The target is putative thiol methyltransferase 2 from Smittium, or possibly one domain of it. Its site consists mostly of loops, with one helical stretch, and mixes aromatic and other nonpolar side chains with charged ones.

Target sequence: MAEDRKEYNEFWEKKWVANETYWDIGKMQVALKELIEENKFPLPKGNCLVPGCGRGYDAIFFAQQGFKTIGLDVSVSARNAAISLAKQHDILPGLLEFVTDDFYTFEPPASLFQVAYDYTFLSIIKPKDRHLWGQRYAELISPGGYLITLIFPIDFGADDGNIPPFKLNIKMCHEALDMNFTLVYEDTDPPKDPERDSACIMAIWKRVLPLKGSSL

Starting design, a 63-residue helical minibinder: SLAKELHDNIPDFENQEEFLEAIEEAIKQTTKPSEIRMLKMIGSFSEPYFEKKKKLLEEEEKQ

Folding the sequences together gives this model.
């Protein structure tokens, strides 16, 4: 397990060092922009986690909207790129931090997170490990807080675990999250960028108390 | 799509070089920016799969 995690971390840093960042379309997700700016679901302006943040476009957006945001990535090169990009934006002091750390062992703030945003992070997690991903968000998000999932890819990717991205759907998210979360928002046709025009779903999950039977 | 077909059929390729050649050919057949990006992405992500496949084949040859 520690060796597999080391290989995962080295793979992503290698891609950043080689400038093989083909997933990076150079801008934040239009689906997220619509969700927040049109106030489609009111969210608390508390601590916000963006794991697998890459160059930080979406994390920067959350900070601009007044969330106290941590952008998390295993790659030091991603963190350096994110810091450089953030300097080009007017962010109030204390609202944005980029951290190089592991999602599963990262130490959260004492008050935990009131919001988290997952985009293209779940899709690189092997299907067999999706329950660990869901369990970890339950540890990181305070009761009554929210997980935002921009679920992608839906009509692309294989389920066999050969190479990412792995194919997703709302049912797989339910299987990983329902122990500790309740679905409270779903948009099955959010806006898409021409540079990534494949189908996706915007969904929000509310963190509930563990009395509904959490598992390890 | 060309990206979906190549991604779904990665087990049919003997090694990464063969897969990347198919990726390059598929890129020539499309002008859609989103598909070109996806083709480049799956090509870049394929290395761990083929390294594992290569090790398994080498272990079988030692028998």
């Amino acid at each position: 397990m520690a060796e597999d995690r080391k290989e995962y971390n080295e793979f992503w840093e290698k891609k950043w060092v080689a400038n093989e960042t083909y997933w990076d379309i150079g801008k934040m997700q239009v689906a997220l922009k619509e969700l927040i700016e049109e106030n489609k679901f009111p969210l608390p302006k508390g601590n916000c986690l963006v794991p697998g943040c890459g160059r930080g476009y979406d994390a920067i957006f959350f900070a601009q909207q007044g969330f106290k945001t941590i952008g998390l990535d295993v790659s030091v090169s991603a963190r350096n790129a994110a810091i450089s990009l953030a300097k080009q934006h007017d962010i109030l002091p204390g609202l944005l931090e980029f951290v190089t750390d592991d999602f599963y062992t990262f130490e959260p703030p004492a008050s935990l997170f009131q919001v988290a945003y997952d985009y293209t992070f779940l899709s690189i997690i092997k299907p067999k490990d999706r329950h660990l991903w869901g369990q970890r968000y339950a540890e990181l998000i305070s009761p009554g807080g929210y997980l935002i999932t921009l679920i992608f890819p839906i009509d692309f990717g294989a389920d066999d675990g050969n190479i990412p991205p792995f194919k997703l759907n709302i049912k797989m998210c339910h299987e990983a999250l329902d122990m500790n979360f309740t679905l409270v928002y779903e948009d099955t046709d959010p806006p898409k960028d021409p540079e990534r025009d494949s189908a996706c779903i915007m969904a929000i999950w509310k963190r509930v108390l563990p009395l509904k039977g959490s598992s390890l | 799509s060309l990206a979906k077909e190549l991604h779904d059929n990665i087990p049919d390729f003997e090694n990464q070089e063969e897969f990347l050649e198919a990726i390059e050919e598929a890129i020539k057949q499309t002008t859609k920016p989103s598909e070109i990006r996806m083709l480049k992405m799956i090509g870049s992500f394929s290395e761990p799969y083929f390294e594992k496949k290569k090790k398994l084949l080498e272990e079988e040859e030692k028998q």

All structures and binding outcomes here are computed rather than measured. Each candidate is made from the best design so far and compared with it.

Problem: Would F45N be a step backward for this binder?

Solution: No, it is a predicted step forward, and it is kept. In binder helix 3, Phe45 lies against target Phe11, Trp12, Trp23 and Pro164. Asn45 retains only Pro164 but hydrogen bonds to its backbone, while binder His7 gains a bond to the backbone of target Pro165. Satisfying these polar groups may outweigh the lost aromatic packing.

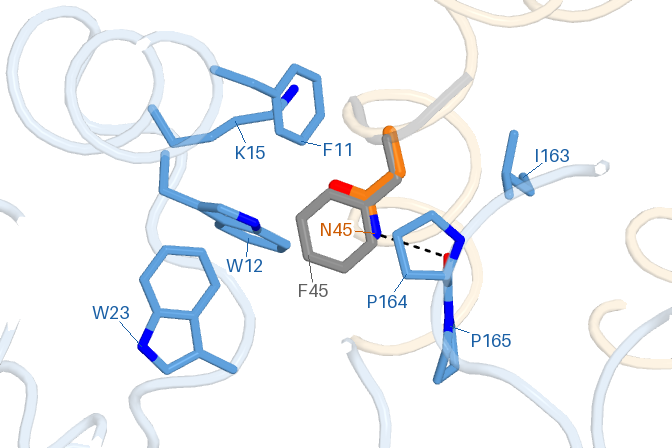
F45N near target Trp12 and Pro164, with the old side chain gray, the new one orange and target residues blue. Here and below, any dashes link polar atoms that lie close in one sampled model; the description keeps to bonds found in a majority of the models.

Problem: Would I10L+K40Y+M41Q+P48M make a stronger or a weaker candidate?

Solution: Much weaker, the prediction suggests. The original residues touch target Asn162 and Ile163 (position 10), Tyr22 (40), Trp23 (41) and Phe11 (48). The candidate cannot be placed reliably, so its contacts are unknown and no single substitution takes the blame.

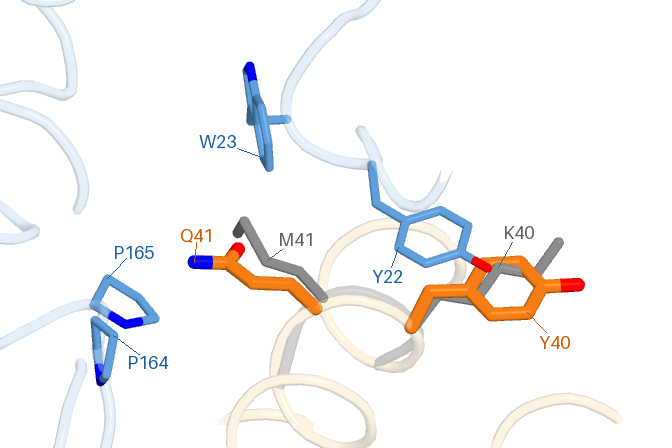
M41Q+K40Y overlaid on the earlier pose, near target Tyr22 and Trp23.

Problem: Would I42L disrupt binding to the target?

Solution: Yes, predicted binding suffers. Binder Ile42 in helix 3 grazes target Ile163 and Pro165, and leucine grazes only Ile163. Binder Lys4 and His7 lose their packing against target Phe156, and His7 against Ile163 too, so the altered branching may nudge helix 1.

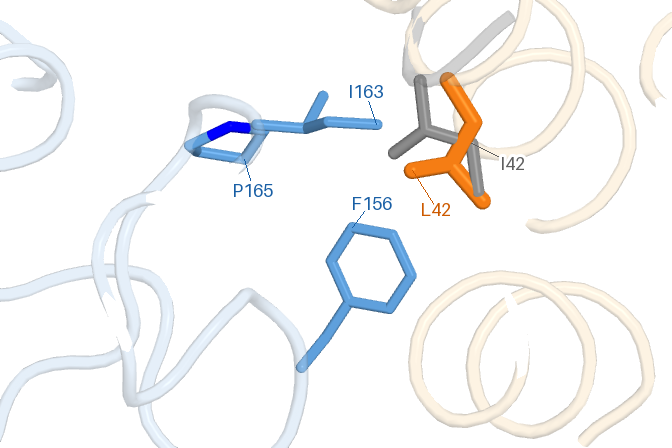
I42L near target Phe156, Ile163 and Pro165.

Problem: Up, down, or flat: binding after A3D+S34F+M38F+I42K?

Solution: Sharply down in the prediction, with no dependable binding geometry. Beforehand, binder Ala3 and Met38 rest on target Phe156, and binder Ser34 hydrogen bonds to target Asp197. Phenylalanine cannot make that side-chain bond, and charges at 3 and 42 may suit their nonpolar neighbours poorly.

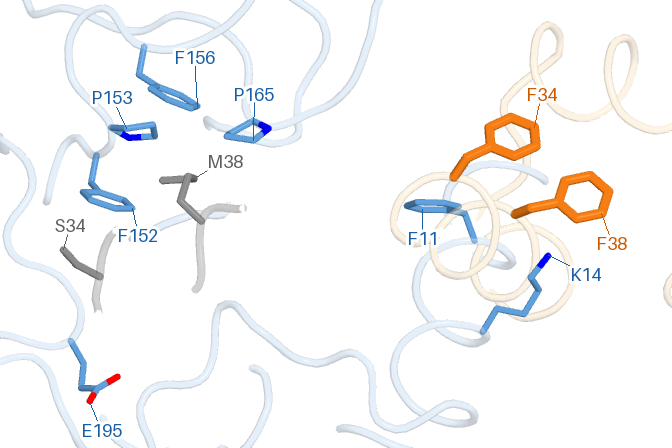
S34F+M38F overlaid on the earlier pose, near target Phe156 and Glu195.

Problem: Does K4D+I10D+P11A+I42L leave binding increased, decreased, or unchanged?

Solution: Increased, as computed, and all four are kept. In binder helix 1, Asp4 forms a salt bridge with target Lys167, replacing the contact of Lys4 with target Phe156. Binder Asp8 also pairs with Lys167. Like isoleucine, binder Asp10 lies against target Asn162 and Ile163, but it adds hydrogen bonds to their backbones and the Asn162 side chain. Position 11 still only brushes Asn162, while binder Leu42 and Phe19 now settle against Ile163.

A carboxylate suits exposed backbone NH groups, so the polar contacts plausibly help, though credit belongs to the whole set, including a leucine that is unfavourable alone.

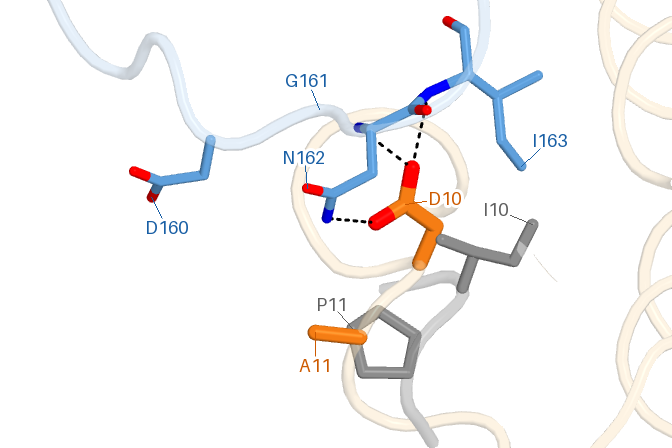
I10D+P11A near target Gly161, Asn162 and Ile163.

Problem: Could you say whether E25K is a favourable change?

Solution: It is predicted to be neutral and is not kept. Neither side chain at this helix 2 position makes lasting contact with the target, which probably explains why reversing the charge matters little.

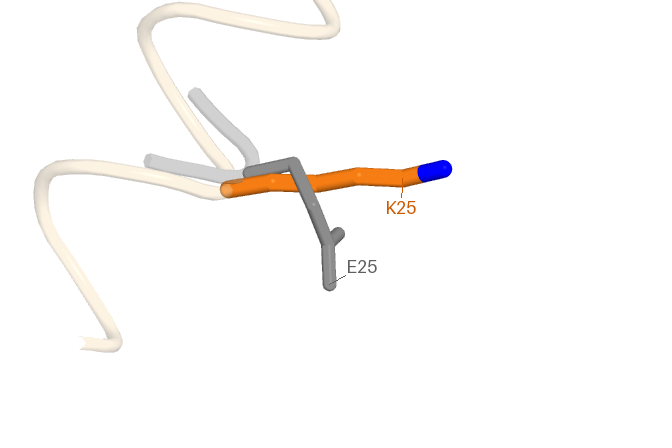
E25K, with no target residue close enough to draw.

Problem: Would D8Q+D10L+M38W+N45F be a step backward?

Solution: Yes, modelled binding worsens greatly. Binder Gln8 loses the salt bridge to target Lys167, Leu10 the hydrogen bonds to target Asn162 and Ile163, and Phe45 the bond to target Pro164. Binder Trp38 adds contact with target Pro153, and Phe45 regains target Phe11 and Trp23. Extra nonpolar contact apparently cannot replace the polar bonds.

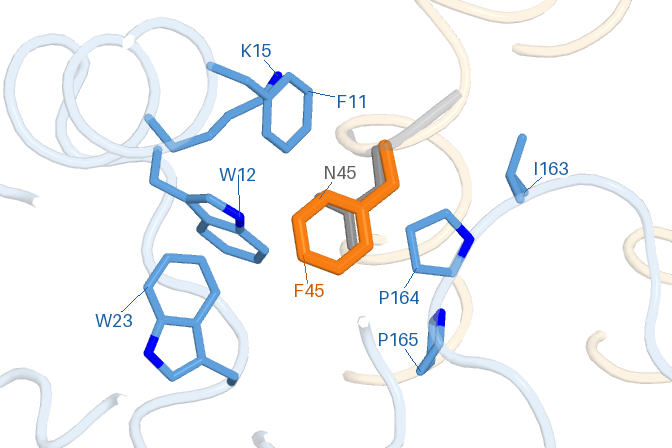
N45F near target Phe11, Trp12, Trp23 and Pro164.

Problem: Would H7R+K32L+L42D+E47D bind more strongly or more weakly?

Solution: Far more weakly, by prediction, and no trustworthy complex emerges. Previously, binder His7 bonds to the backbone of target Ile163 and Pro165, binder loop residue Lys32 pairs with target Asp197, and Leu42 meets Ile163. Binder Glu47 has no regular partner. Losing the salt bridge or burying an acid at 42 could each contribute.

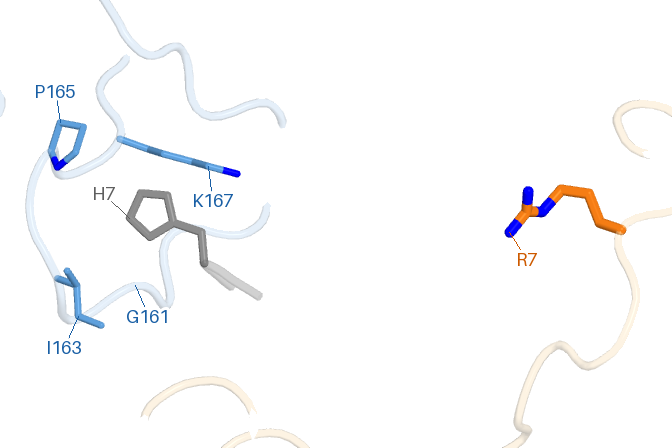
H7R overlaid on the earlier pose, near target Ile163, Pro165 and Lys167.

Problem: Would L42A disrupt binding?

Solution: Yes, computed binding is severely disrupted. Alanine hardly reaches target Ile163, which leucine covers. Binder His7, Met38 and Asn45 also lose packing against target Lys167, Pro165 and Trp12, respectively. Nonpolar bulk at 42 seems to support the surrounding interface.

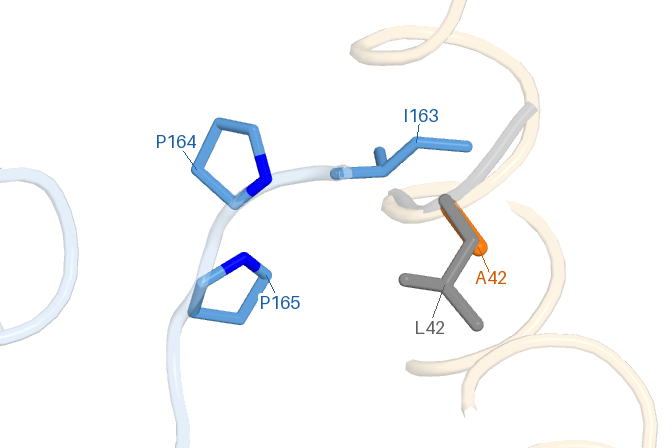
L42A near target Ile163, Pro164 and Pro165.

Problem: Up, down, or flat: binding after S46P?

Solution: Far down, as modelled, with the binder's placement uncertain. Binder Ser46 sits against target Ile163. Proline lacks the backbone NH that a helix needs, so it may distort helix 3, which supplies much of the interface.

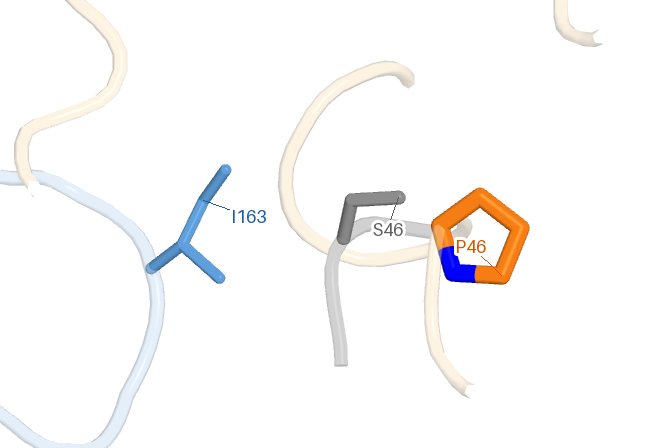
S46P overlaid on the earlier pose, near target Ile163.

Problem: Is binding after H7K best classed as increased, decreased, or unchanged?

Solution: Essentially unchanged in the prediction, so histidine stays. Binder Lys7 preserves the bonds to the backbone of target Ile163 and Pro165 and adds a salt bridge to target Asp160. However, binder Asp4 loses its bridge to target Lys167, so gain and loss may cancel.

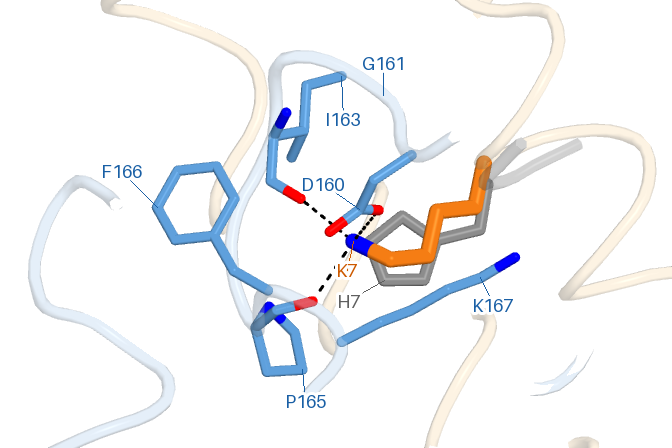
H7K near target Asp160, Ile163, Pro165 and Lys167.

Problem: Is A11L+F19I+S34H+M41S a favourable change?

Solution: No, it is predicted to be highly unfavourable, and its contacts cannot be assigned. Shrinking binder Phe19 and Met41 may remove packing against target Ile163 and against target Tyr22 and Trp23, respectively. The bond from binder Ser34 to target Asp197 is also at risk, but these effects cannot be separated.

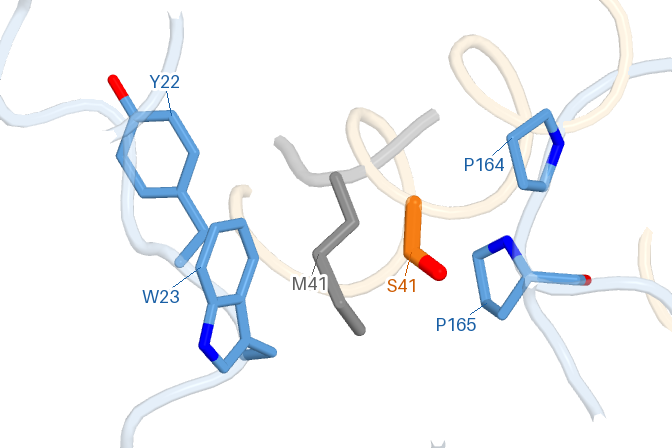
M41S overlaid on the earlier pose, near target Tyr22 and Trp23.

Problem: Would D8L+K40R+E47R+F50I set this binder back?

Solution: Yes, expected binding falls steeply, leaving no reliable pose. Leucine cannot keep the salt bridge from binder Asp8 to target Lys167, which is one possible cause. Of the other binder residues replaced, Lys40 leans on target Tyr22, Phe50 skims target Ile163, and Glu47 lacks a steady contact.

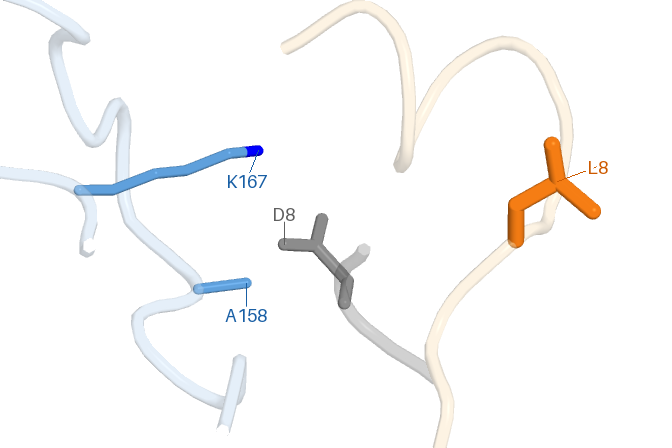
D8L overlaid on the earlier pose, near target Ala158 and Lys167.

Problem: Would F19W make a stronger or a weaker candidate?

Solution: Stronger, the prediction suggests, and it is kept. Both rings reach from binder helix 2 to target Ile163, and the larger indole may fill the space better. Other changes are mixed and offer no clear explanation: binder Asp4 gains a backbone hydrogen bond to target Lys167, His7 loses its bond to target Pro165, and Asp8 nears the like charges of target Asp155 and Asp159.

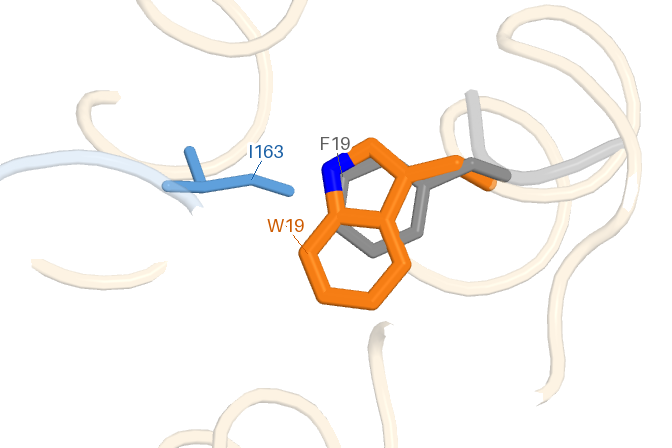
F19W near target Ile163.

Problem: Would D4P+L42V+S44L+E47F disrupt binding?

Solution: Yes, predicted binding is badly disrupted, with no convincing arrangement on the target. Binder Ser44 in helix 3 hydrogen bonds to target Lys15 and Glu20, which a leucine side chain cannot do. Valine at 42 may also fall short of target Ile163, though neither substitution is isolated.

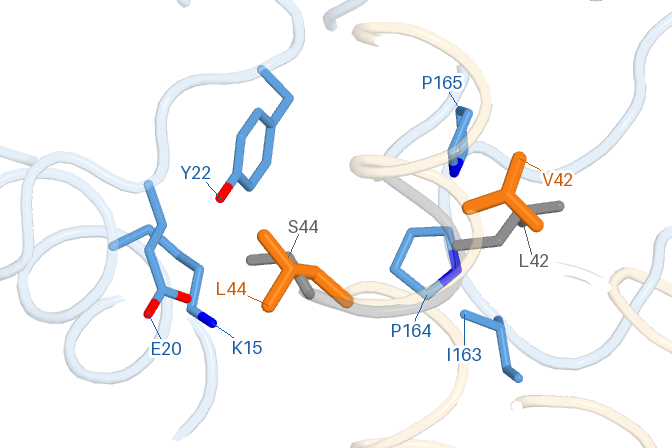
S44L+L42V overlaid on the earlier pose, near target Lys15, Glu20 and Ile163.

Problem: Up, down, or flat: binding after W19V?

Solution: Steeply down, as computed, and the complex is uncertain. Valine is probably too short to span the gap to target Ile163, which both phenylalanine and tryptophan reach.

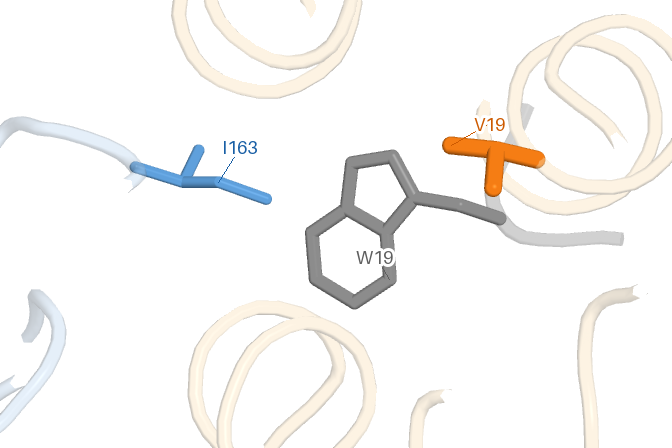
W19V overlaid on the earlier pose, near target Ile163.

Problem: Does S34G leave binding increased, decreased, or unchanged?

Solution: About unchanged, by prediction, so serine stays. Binder Ser34 in helix 3 touches target Arg196 and hydrogen bonds to Asp197, whereas glycine only brushes that loop. These serine contacts appear dispensable.

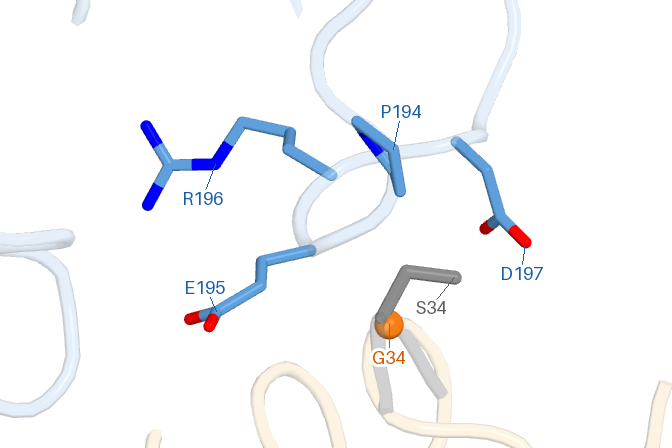
S34G near target Pro194, Glu195, Arg196 and Asp197.

The best design overall carries K4D+I10D+P11A+F19W+I42L+F45N and is predicted to bind far better than the start, with a confidently modelled interface.

Final sequence: SLADELHDNDADFENQEEWLEAIEEAIKQTTKPSEIRMLKMLGSNSEPYFEKKKKLLEEEEKQ

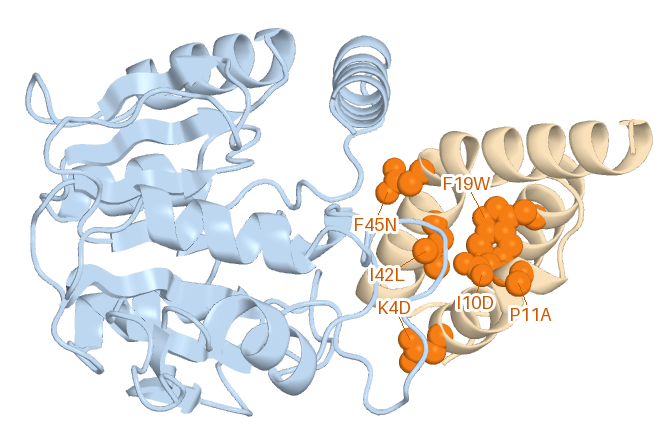
The final complex, with the target pale blue, the binder pale orange and side chains that differ from the start as orange spheres.

The predictions favour a binder that grips the target loop from Asn162 to Lys167 with both polar bonds and nonpolar packing. Asparagine at binder position 45, aspartate at 10 and histidine or lysine at 7 bond to its backbone, while acids at 4 and 8 face Lys167. A large aromatic at 19 and a bulky aliphatic at 42 enclose target Ile163.

The favoured design also keeps binder Met41 against target Tyr22 and Trp23, Ser44 bonded to target Lys15 and Glu20, and Lys32 and Arg37 paired with target Asp197 and Glu195. Like the acids, these are never tested singly. Binder position 25 tolerates lysine, and 34 tolerates glycine. The predictions argue against small side chains at 19 or 42, proline at 46, and trading the polar bonds to the loop for hydrophobic bulk.